Q: What chemical problem does this site pose for an antibody?

A: The target, a response regulator transcription factor from Pseudomonadota, presents helices and a short connecting loop where acidic, basic and greasy side chains lie close together. A binder has to cover the nonpolar patches while finding partners for the polar groups it shields from water. All structures and outcomes here come from computation, with nothing measured.

Q: The target sequence is: LLRPHAAAPRRVPAPSAPLLSERERDVLRWISLGASNKVVAQKLAISPSTVRTHVENAFRKLESSTRAAATLKATQLGLL

The starting antibody Fv is: VH: QVQLVQSGAELKKPGSSVKVSCKASGYTFTEYYMNWVKQAPGQGLEWIGRILPLDGSTHYNQDFKDKATLTVDKSTNTAYMELSSLRSEDTAVYYCARLTVEDGDDWGQGTLVTVSS VL: DIQMTQSPSTLSASVGDRVTITCKASENVLDDVSWYQQKPGKAPKLLIYGASSLQTGVPSRFSGSGSGTDFTLTISSLQPDDFATYYCGQLKDYPLTFGQGTKVEVK

Modelled complex:
């Protein structure tokens, strides 16, 4: 679930840059719903190789080596 | 056969709002993002944002977050974009688009919104 | 935001010419560049996705190449149906962004 950018007040102090990009979050969201990289590519209108790169980047950022571990970690961090 | 059919042209005064519709058919509406794109006269393409009808989640281009509101009606397979506080620079053709690969993307025919004082 | 810069802005060509349009991204977009064709009064049409993959139904005279930041659309032998405006777009990160367009017109 993506929320509107509503906060009160918007920021101070601002947190550091988000761990995952918004595209990486979209990729993980679809993966958490059971989508293959090919299906994710279709949903996001990107190549399967780009999905793989997003997955690899997300896995590295989450310090995870499997889809199950990455999904669990992202859920624990509230990123999904 | 995928079709995206948009509502007709609008002539609006500054300060008013407009709601453009995009009725989808030929695919599972809830399972693909619906994107909205602005094209001002004689200009290029500018992405406004996207909505996933499955859960209503949105992501907006920062330039449009205080201008555009994206919604869907799953019962009618229709996506909507509302533009608020219209100004002359909002004059443009607005497209809805299902951006995908391999099967081809799908675009509505465009809706001209004209804002004149 | 990732800027996509196309060149040239306008290109005059004759039927049969080889046409090359370039697109430069302000940062690495991997191979996630699409090319679109747009004719006056019509919506854009996808030609190439993933930098080099030809969309089904698009003539084989269209091809795309590149990765990272530098991308090229090539029309090997321009046909009358190909006079149009072409856009590159990156779909790697939000906001999705497009080049400013290249108008291919009759010489």
């Amino acid at each position: 679930l993506l929320r509107p950018h509503a906060a009160a007040p918007r920021r101070v102090p601002a947190p550091s840059a988000p761990l995952l990009s918004e595209r990486e979050r979209d990729v993980l969201r679809w993966i958490s719903l059971g989508a293959s990289n090919k299906v994710v590519a279709q949903k996001l209108a990107i190549s399967p190789s780009t999905v793989r790169t997003h997955v690899e980047n997300a896995f590295r950022k989450l310090e995870s080596s499997t889809r199950a571990a990455a999904t669990l970690k992202a859920t624990q961090l509230g990123l999904l | 056969q995928v079709q995206l059919v948009q509502s007709g042209a609008e002539l609006k005064k500054p300060g008013s709002s407009v709601k453009v519709s995009c009725k989808a058919s030929g695919y599972t509406f809830t399972e693909y993002y619906m994107n909205w794109v602005k094209q001002a006269p004689g200009q290029g393409l500018e992405w406004i944002g996207r909505i996933l009808p499955l859960d209503g989640s949105t992501h907006y281009n920062q330039d449009f977050k205080d201008k555009a509101t994206l919604t869907v009606d799953k019962s009618t397979n229709t996506a909507y974009m509302e533009l608020s506080s219209l100004r002359s620079e909002d004059t443009a053709v607005y497209y809805c688009a299902r951006l995908t690969v391999e099967d081809g993307d799908d675009w509505g025919q465009g809706t001209l919104v004209t804002v004149s004082s | 935001d990732i800027q996509m810069t196309q060149s040239p802005s306008t290109l005059s060509a004759s039927v049969g010419d080889r046409v090359t349009i370039t697109c430069k991204a302000s940062e690495n977009v991997l191979d996630d560049v699409s090319w679109y064709q747009q004719k006056p009064g019509k919506a854009p049409k996808l030609l190439i996705y993933g930098a080099s993959s030809l969309q089904t139904g698009v003539p084989s005279r269209f091809s795309g190449s590149g990765s990272g930041t530098d991308f090229t659309l090539t029309i090997s032998s321009l046909q009358p149906d190909d006079f149009a405006t072409y856009y590159c777009g990156q779909l790697k990160d939000y906001p999705l962004t497009f080049g400013q367009g290249t108008k291919v017109e009759v010489k």

How are residues identified?

A: Numbering is sequential along each chain. Antibody residues are labelled heavy or light; unlabelled ones belong to the target. Each mutant is made from, and compared with, the best design so far.

Q: What does light Y94I do?

A: Light Tyr94, in CDR-L3, rests against Glu22 and Arg23 and hydrogen-bonds to Arg23 and Asp26. With isoleucine, predicted affinity decreases sharply. No reliable binding arrangement emerges, plausibly because isoleucine offers neither a broad ring nor a hydroxyl to this charged patch.

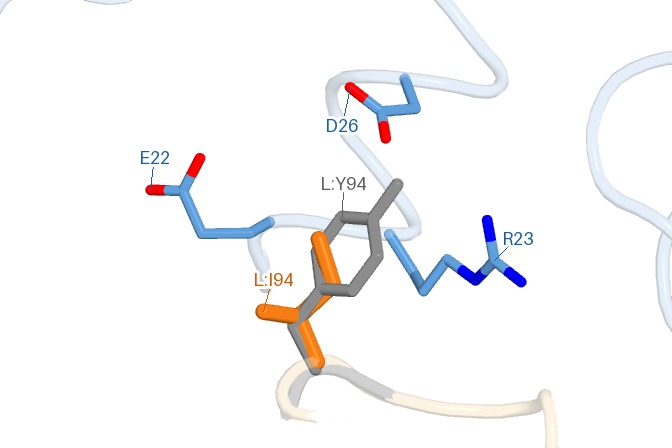
Light Y94I is overlaid on the earlier pose by target Glu22, Arg23 and Asp26, with old side chains gray, new ones orange and target residues blue. The close-ups each come from a single predicted structure, whose polar contacts are dashed; only those that persist from model to model count as bonds in the text.

Q: And heavy D55N/L99Y?

A: Heavy Asp55 in CDR-H2 grazes Arg29, while heavy Leu99 in CDR-H3 brushes Gln42, Lys43 and Ala45. The pair comes out behind in the prediction. The asparagine has no lasting contact, the tyrosine remains peripheral, and heavy Tyr33 trades its hydrogen bond to Trp30 for one to Asp26. Either lost charge or added bulk could be responsible.

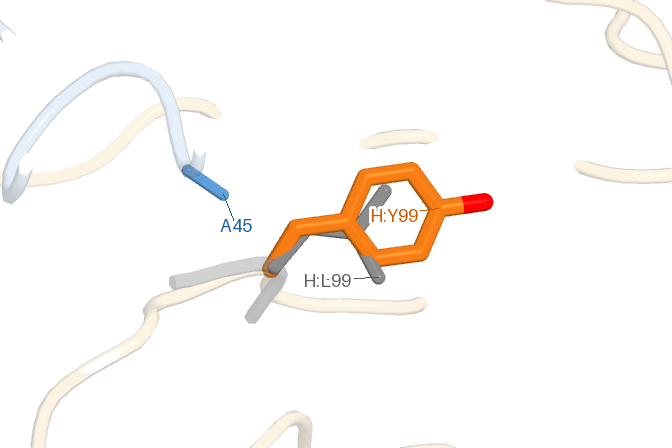
Heavy L99Y is shown near target Ala45.

Q: What about light D32E?

A: Light Asp32, in CDR-L1, lies against Ile46 and Thr50. The modelled interface improves. Glutamate keeps those contacts and adds hydrogen bonds to Thr50 and to the backbone and side chain of Ser47. Its extra methylene probably brings the carboxylate within reach of these donors. This becomes the best design so far.

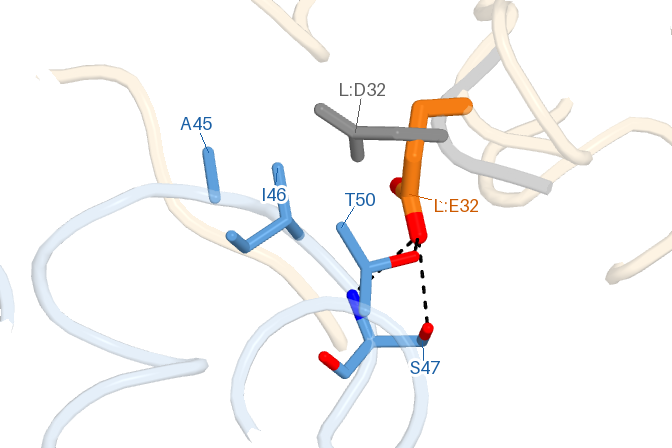
Light D32E is shown with target Ala45, Ile46, Ser47 and Thr50.

Q: How does light Y94N fare?

A: This replaces the tyrosine that engages Glu22, Arg23 and Asp26, and it is expected to hurt badly. As with isoleucine, the antibody cannot be placed with confidence. Polarity alone seems insufficient: asparagine can hydrogen-bond, but lacks tyrosine's reach and packing surface.

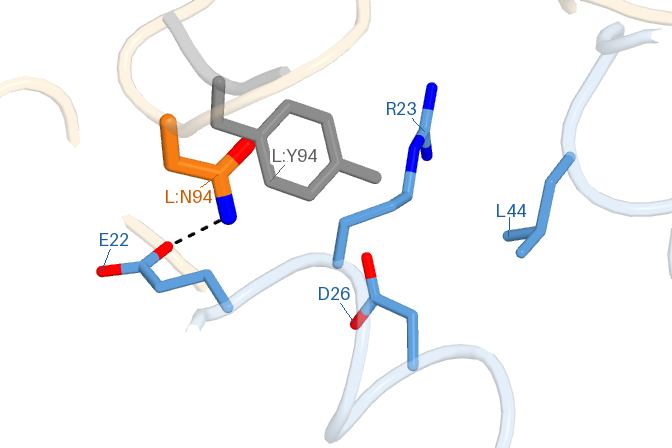
Light Y94N appears with target Glu22, Arg23, Asp26 and Leu44.

Q: What happens with heavy V101W and light E32I together?

A: Heavy Val101, in CDR-H3, leans on Gln42 and Ala45, and light Glu32 bonds to Ser47 and Thr50. The mutant falls far behind in the prediction and has no dependable pose. Isoleucine cannot make glutamate's side-chain hydrogen bonds, and tryptophan may crowd the loop, but their effects cannot be separated.

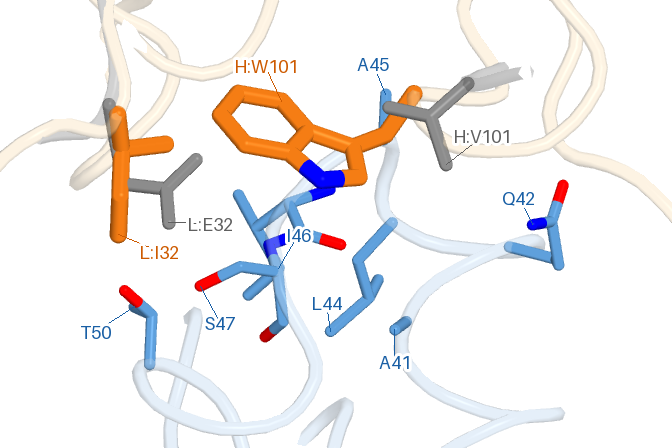
Heavy V101W/light E32I is overlaid on the earlier pose beside target Gln42, Ala45, Ile46, Ser47 and Thr50.

Q: Does light V29I matter?

A: Light Val29, in CDR-L1, has no persistent contact with the target. Predicted affinity is essentially unchanged. Isoleucine makes none either, so the extra carbon apparently has nothing to contribute. Valine stays.

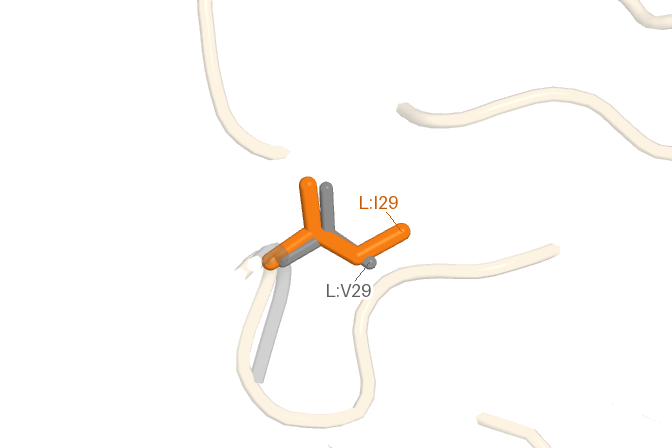
Light V29I is shown with no target residue close enough to draw.

Q: What about heavy R50A with light L30Q?

A: Heavy Arg50, in CDR-H2, forms a salt bridge with Asp26, and light Leu30, in CDR-L1, covers Thr50 and Thr53. The modelled interface deteriorates severely. Glutamine hydrogen-bonds to both threonines, but the salt bridge vanishes, the pose shifts, and heavy Tyr33 loses its hold on Trp30 and Lys43. That wider disruption may outweigh the new bonds, whichever replacement causes it.

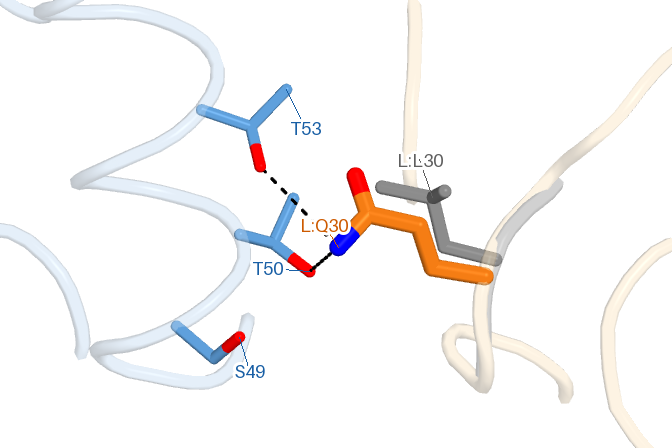
Light L30Q is shown with target Ser49, Thr50 and Thr53.

Q: And heavy S57N with light K92Y?

A: Heavy Ser57, in CDR-H2, only skims Arg29, while light Lys92, in CDR-L3, makes backbone hydrogen bonds to Arg23 and His54. Predicted affinity increases. The asparagine lies against Arg29 and hydrogen-bonds to it. The tyrosine keeps the backbone bond to His54 and lays its ring against Thr50 and His54. Either added contact could explain the gain, and both replacements are carried forward.

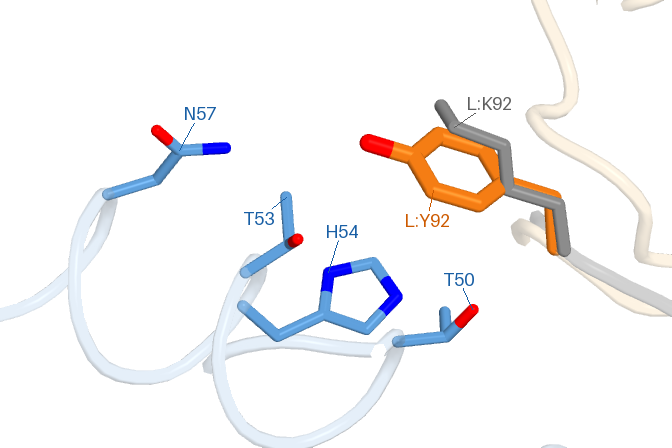
Light K92Y is shown with target Thr50, Thr53, His54 and Asn57.

Q: What does heavy Y32H do?

A: Heavy Tyr32, in CDR-H1, sits against Lys43. The mutant comes out about level in the prediction. Histidine hardly reaches the lysine, and heavy Thr100 loses its hydrogen bonds to Gln42, suggesting these contacts contribute little. Tyrosine is retained.

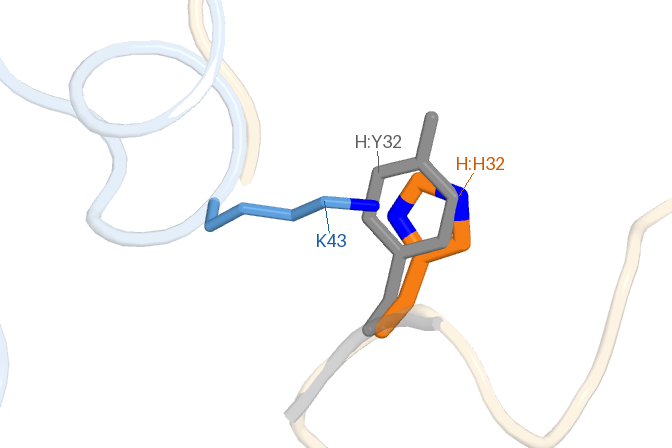
Heavy Y32H is shown beside target Lys43.

Q: And light L96N?

A: Light Leu96, in CDR-L3, has only a glancing contact with Arg23. The replacement is expected to hurt. Asparagine is equally marginal, and contacts elsewhere reshuffle, with gains at Arg29 and losses at Gln42 and Lys43. These offer no clear explanation, though leucine may support the antibody's own packing.

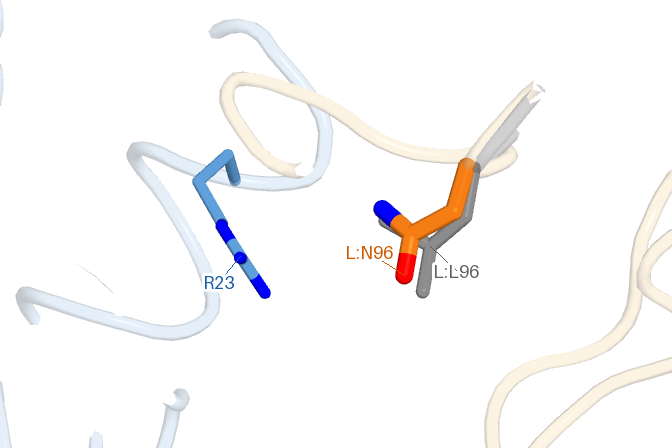
Light L96N is shown near target Arg23.

Q: How does heavy N57I with light E32Q turn out?

A: Heavy Asn57 hydrogen-bonds to Arg29, and light Glu32 to Ser47 and Thr50. Predicted affinity decreases steeply. Isoleucine still touches Arg29 but cannot bond to it, whereas glutamine keeps all of glutamate's contacts. The missing bond may matter, or a neutral amide may be a poorer acceptor than a carboxylate; this pair cannot settle which.

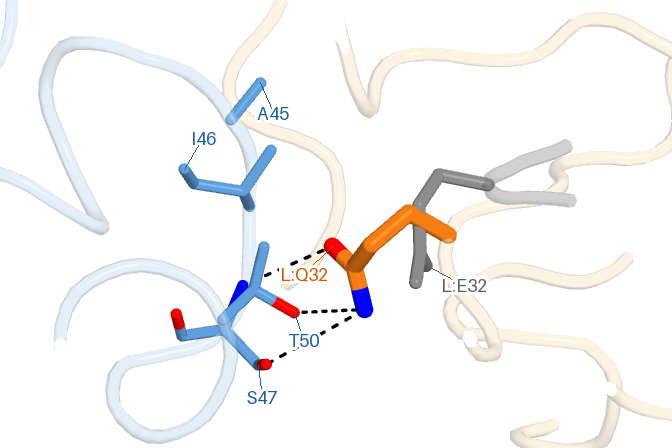
Light E32Q is shown with target Ala45, Ile46, Ser47 and Thr50.

Q: What about heavy R50S alone?

A: Heavy Arg50 pairs with Asp26, although it also sits near the like-charged Arg29. The mutant lands far behind in the prediction. Serine makes no stable target contact. Heavy Tyr33 and heavy Asn57 bond to Asp26 instead, giving up their bonds to Trp30 and Arg29. With the surrounding sequence unchanged, this rearrangement seems a poor substitute for the salt bridge.

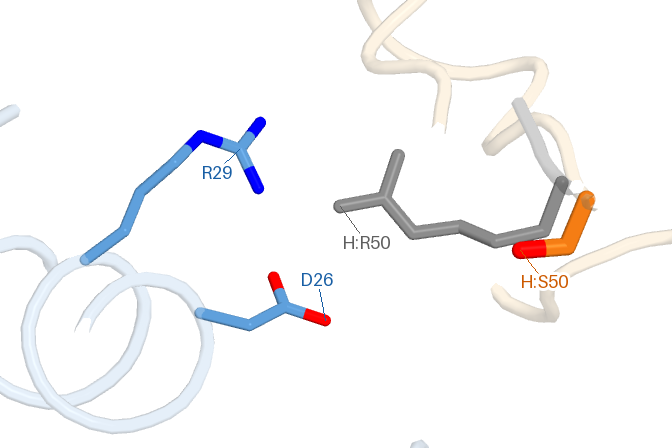
Heavy R50S is shown with target Asp26 and Arg29.

Q: What does heavy Y32Q change?

A: It removes the ring resting on Lys43, and the modelled interface holds roughly steady. Glutamine hydrogen-bonds to Gln42, while heavy Thr100 and heavy Val101 lose contacts with that residue. As with histidine, the position appears tolerant, and the replacement is not kept.

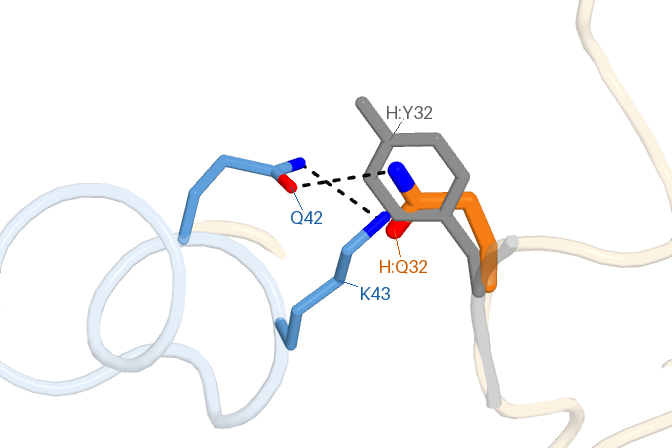
Heavy Y32Q is shown with target Gln42 and Lys43.

Q: And heavy N57T?

A: Heavy Asn57 both touches and hydrogen-bonds to Arg29. With threonine there, the modelled interface deteriorates greatly. The hydrogen bond survives, but the packing goes and neighboring contacts rearrange. Threonine and isoleucine both branch at the beta carbon, which might fit this loop poorly, but the contacts do not account for so large a loss.

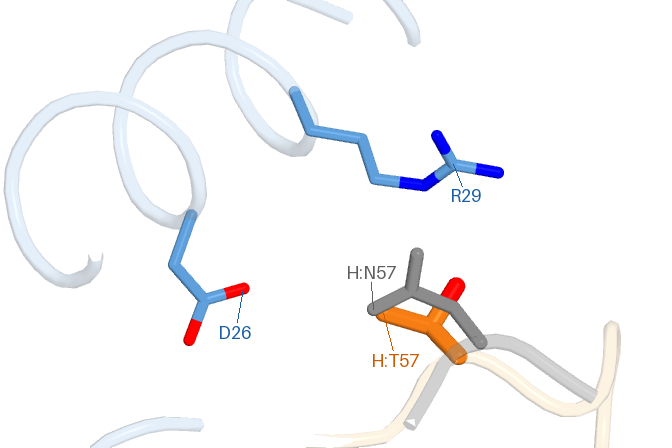
Heavy N57T is shown with target Asp26 and Arg29.

Q: What follows from heavy R50N/L52G?

A: Heavy Arg50 supplies the salt bridge to Asp26, and heavy Leu52, also in CDR-H2, rests on Trp30. Predicted affinity stays about the same. Neither new residue keeps a target contact, while heavy Tyr33 packs against Asp26 and bonds to it. That bond also appears with serine at heavy position 50, so it cannot explain the tolerance alone. Perhaps glycine leaves room for a better rearrangement. The salt bridge seems dispensable in this setting, but the pair is not adopted.

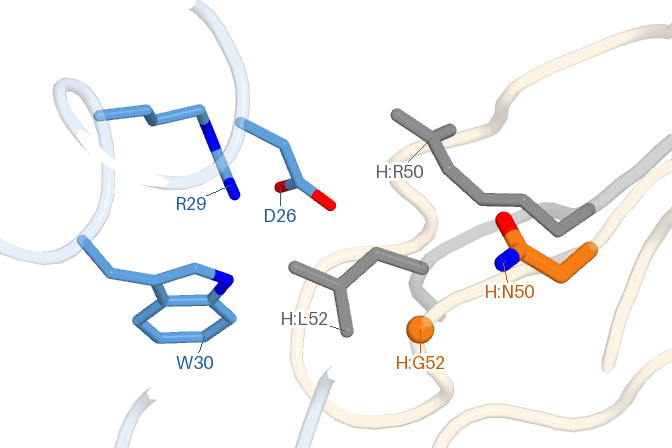
Heavy R50N/L52G is shown with target Asp26, Arg29 and Trp30.

Q: What about heavy T100R/D103G?

A: Both lie in CDR-H3, where heavy Thr100 hydrogen-bonds to Gln42 and heavy Asp103 just brushes it. Together they are expected to hurt. Arginine merely grazes Ala45, and glycine has no steady contact. Other mutants lose the threonine's bonds at no evident cost, so added positive charge or a more flexible loop may be the cause.

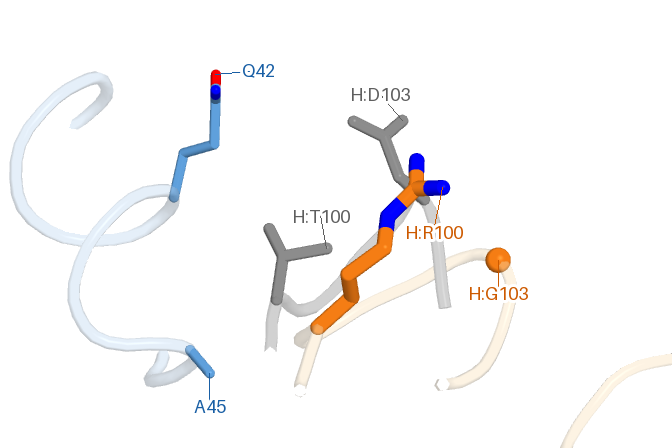
Heavy T100R/D103G is shown with target Gln42 and Ala45.

Q: How does heavy V101Y fare?

A: Heavy Val101 now touches Gln42, Ala45 and Ile46. Tyrosine comes out ahead in the prediction. It spans Ala45, Ile46, Ser47 and Pro48, while heavy Asp103 takes over bonding to Gln42 from heavy Thr100, and heavy Arg50 gains a salt bridge to Glu22. The flat ring probably covers this largely nonpolar stretch more fully than valine can. This is now the best design so far.

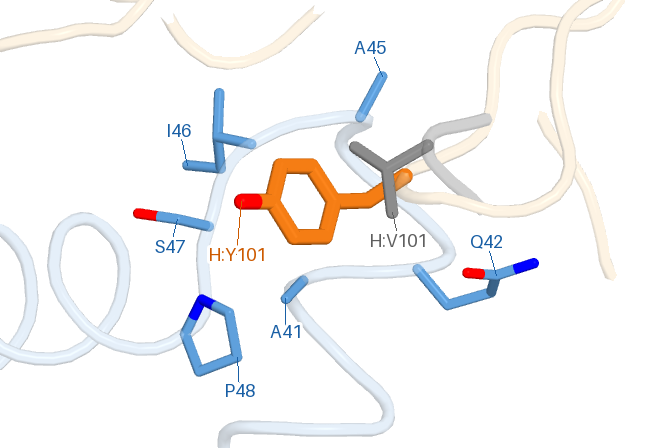
Heavy V101Y is shown with target Gln42, Ala45, Ile46, Ser47 and Pro48.

Q: And heavy E31L/Y101V?

A: Heavy Glu31, in CDR-H1, holds Lys43 through a salt bridge and a backbone hydrogen bond, and heavy Tyr101 covers Ala45 through Pro48. Predicted affinity decreases. Leucine keeps only the backbone bond, and valine reaches only Ala45 and Ile46. Undoing the tyrosine's gain could be explanation enough, so the salt bridge's worth remains uncertain.

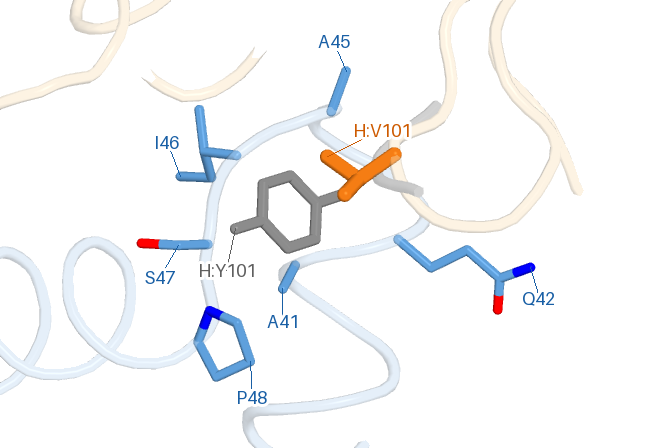
Heavy Y101V is shown with target Gln42, Ala45, Ile46, Ser47 and Pro48.

Q: Which design is best overall?

A: The one carrying heavy S57N/V101Y and light D32E/K92Y. It comes out far ahead of the start in the prediction, with a confidently modelled interface. Its sequence is: VH: QVQLVQSGAELKKPGSSVKVSCKASGYTFTEYYMNWVKQAPGQGLEWIGRILPLDGNTHYNQDFKDKATLTVDKSTNTAYMELSSLRSEDTAVYYCARLTYEDGDDWGQGTLVTVSS VL: DIQMTQSPSTLSASVGDRVTITCKASENVLDEVSWYQQKPGKAPKLLIYGASSLQTGVPSRFSGSGSGTDFTLTISSLQPDDFATYYCGQLYDYPLTFGQGTKVEVK

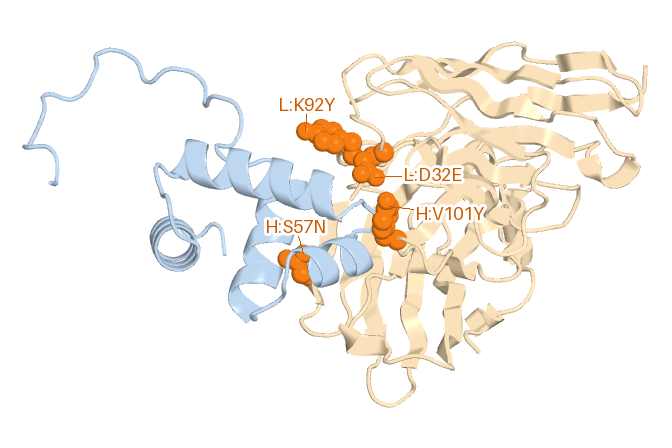
The final complex has the target in pale blue, the binder in pale orange and side chains that differ from the start as orange spheres.

Q: What does this target want from a binder?

A: The predictions favor tyrosine at light 94 against Glu22, Arg23 and Asp26, tyrosine at heavy 101 across Ala45 through Pro48, and glutamate at light 32 reaching Ser47 and Thr50. They also favor light Tyr92, against Thr50 and His54, together with heavy Asn57, although the asparagine's bond to Arg29 is not among the final design's main contacts.

Heavy Arg50 pairs with Glu22 and Asp26 and is safest retained, despite one tolerated double replacement. Heavy Tyr33 and heavy Leu52 cover Trp30, and heavy Glu31 meets Lys43, though their separate contributions are untested. Heavy 32 and light 29 accept the replacements tried without benefit.

The predictions argue against isoleucine or asparagine at light 94, threonine at heavy 57, serine alone at heavy 50 and asparagine at light 96. Overall, they favor broad rings on the exposed patches and polar side chains long enough to reach their partners.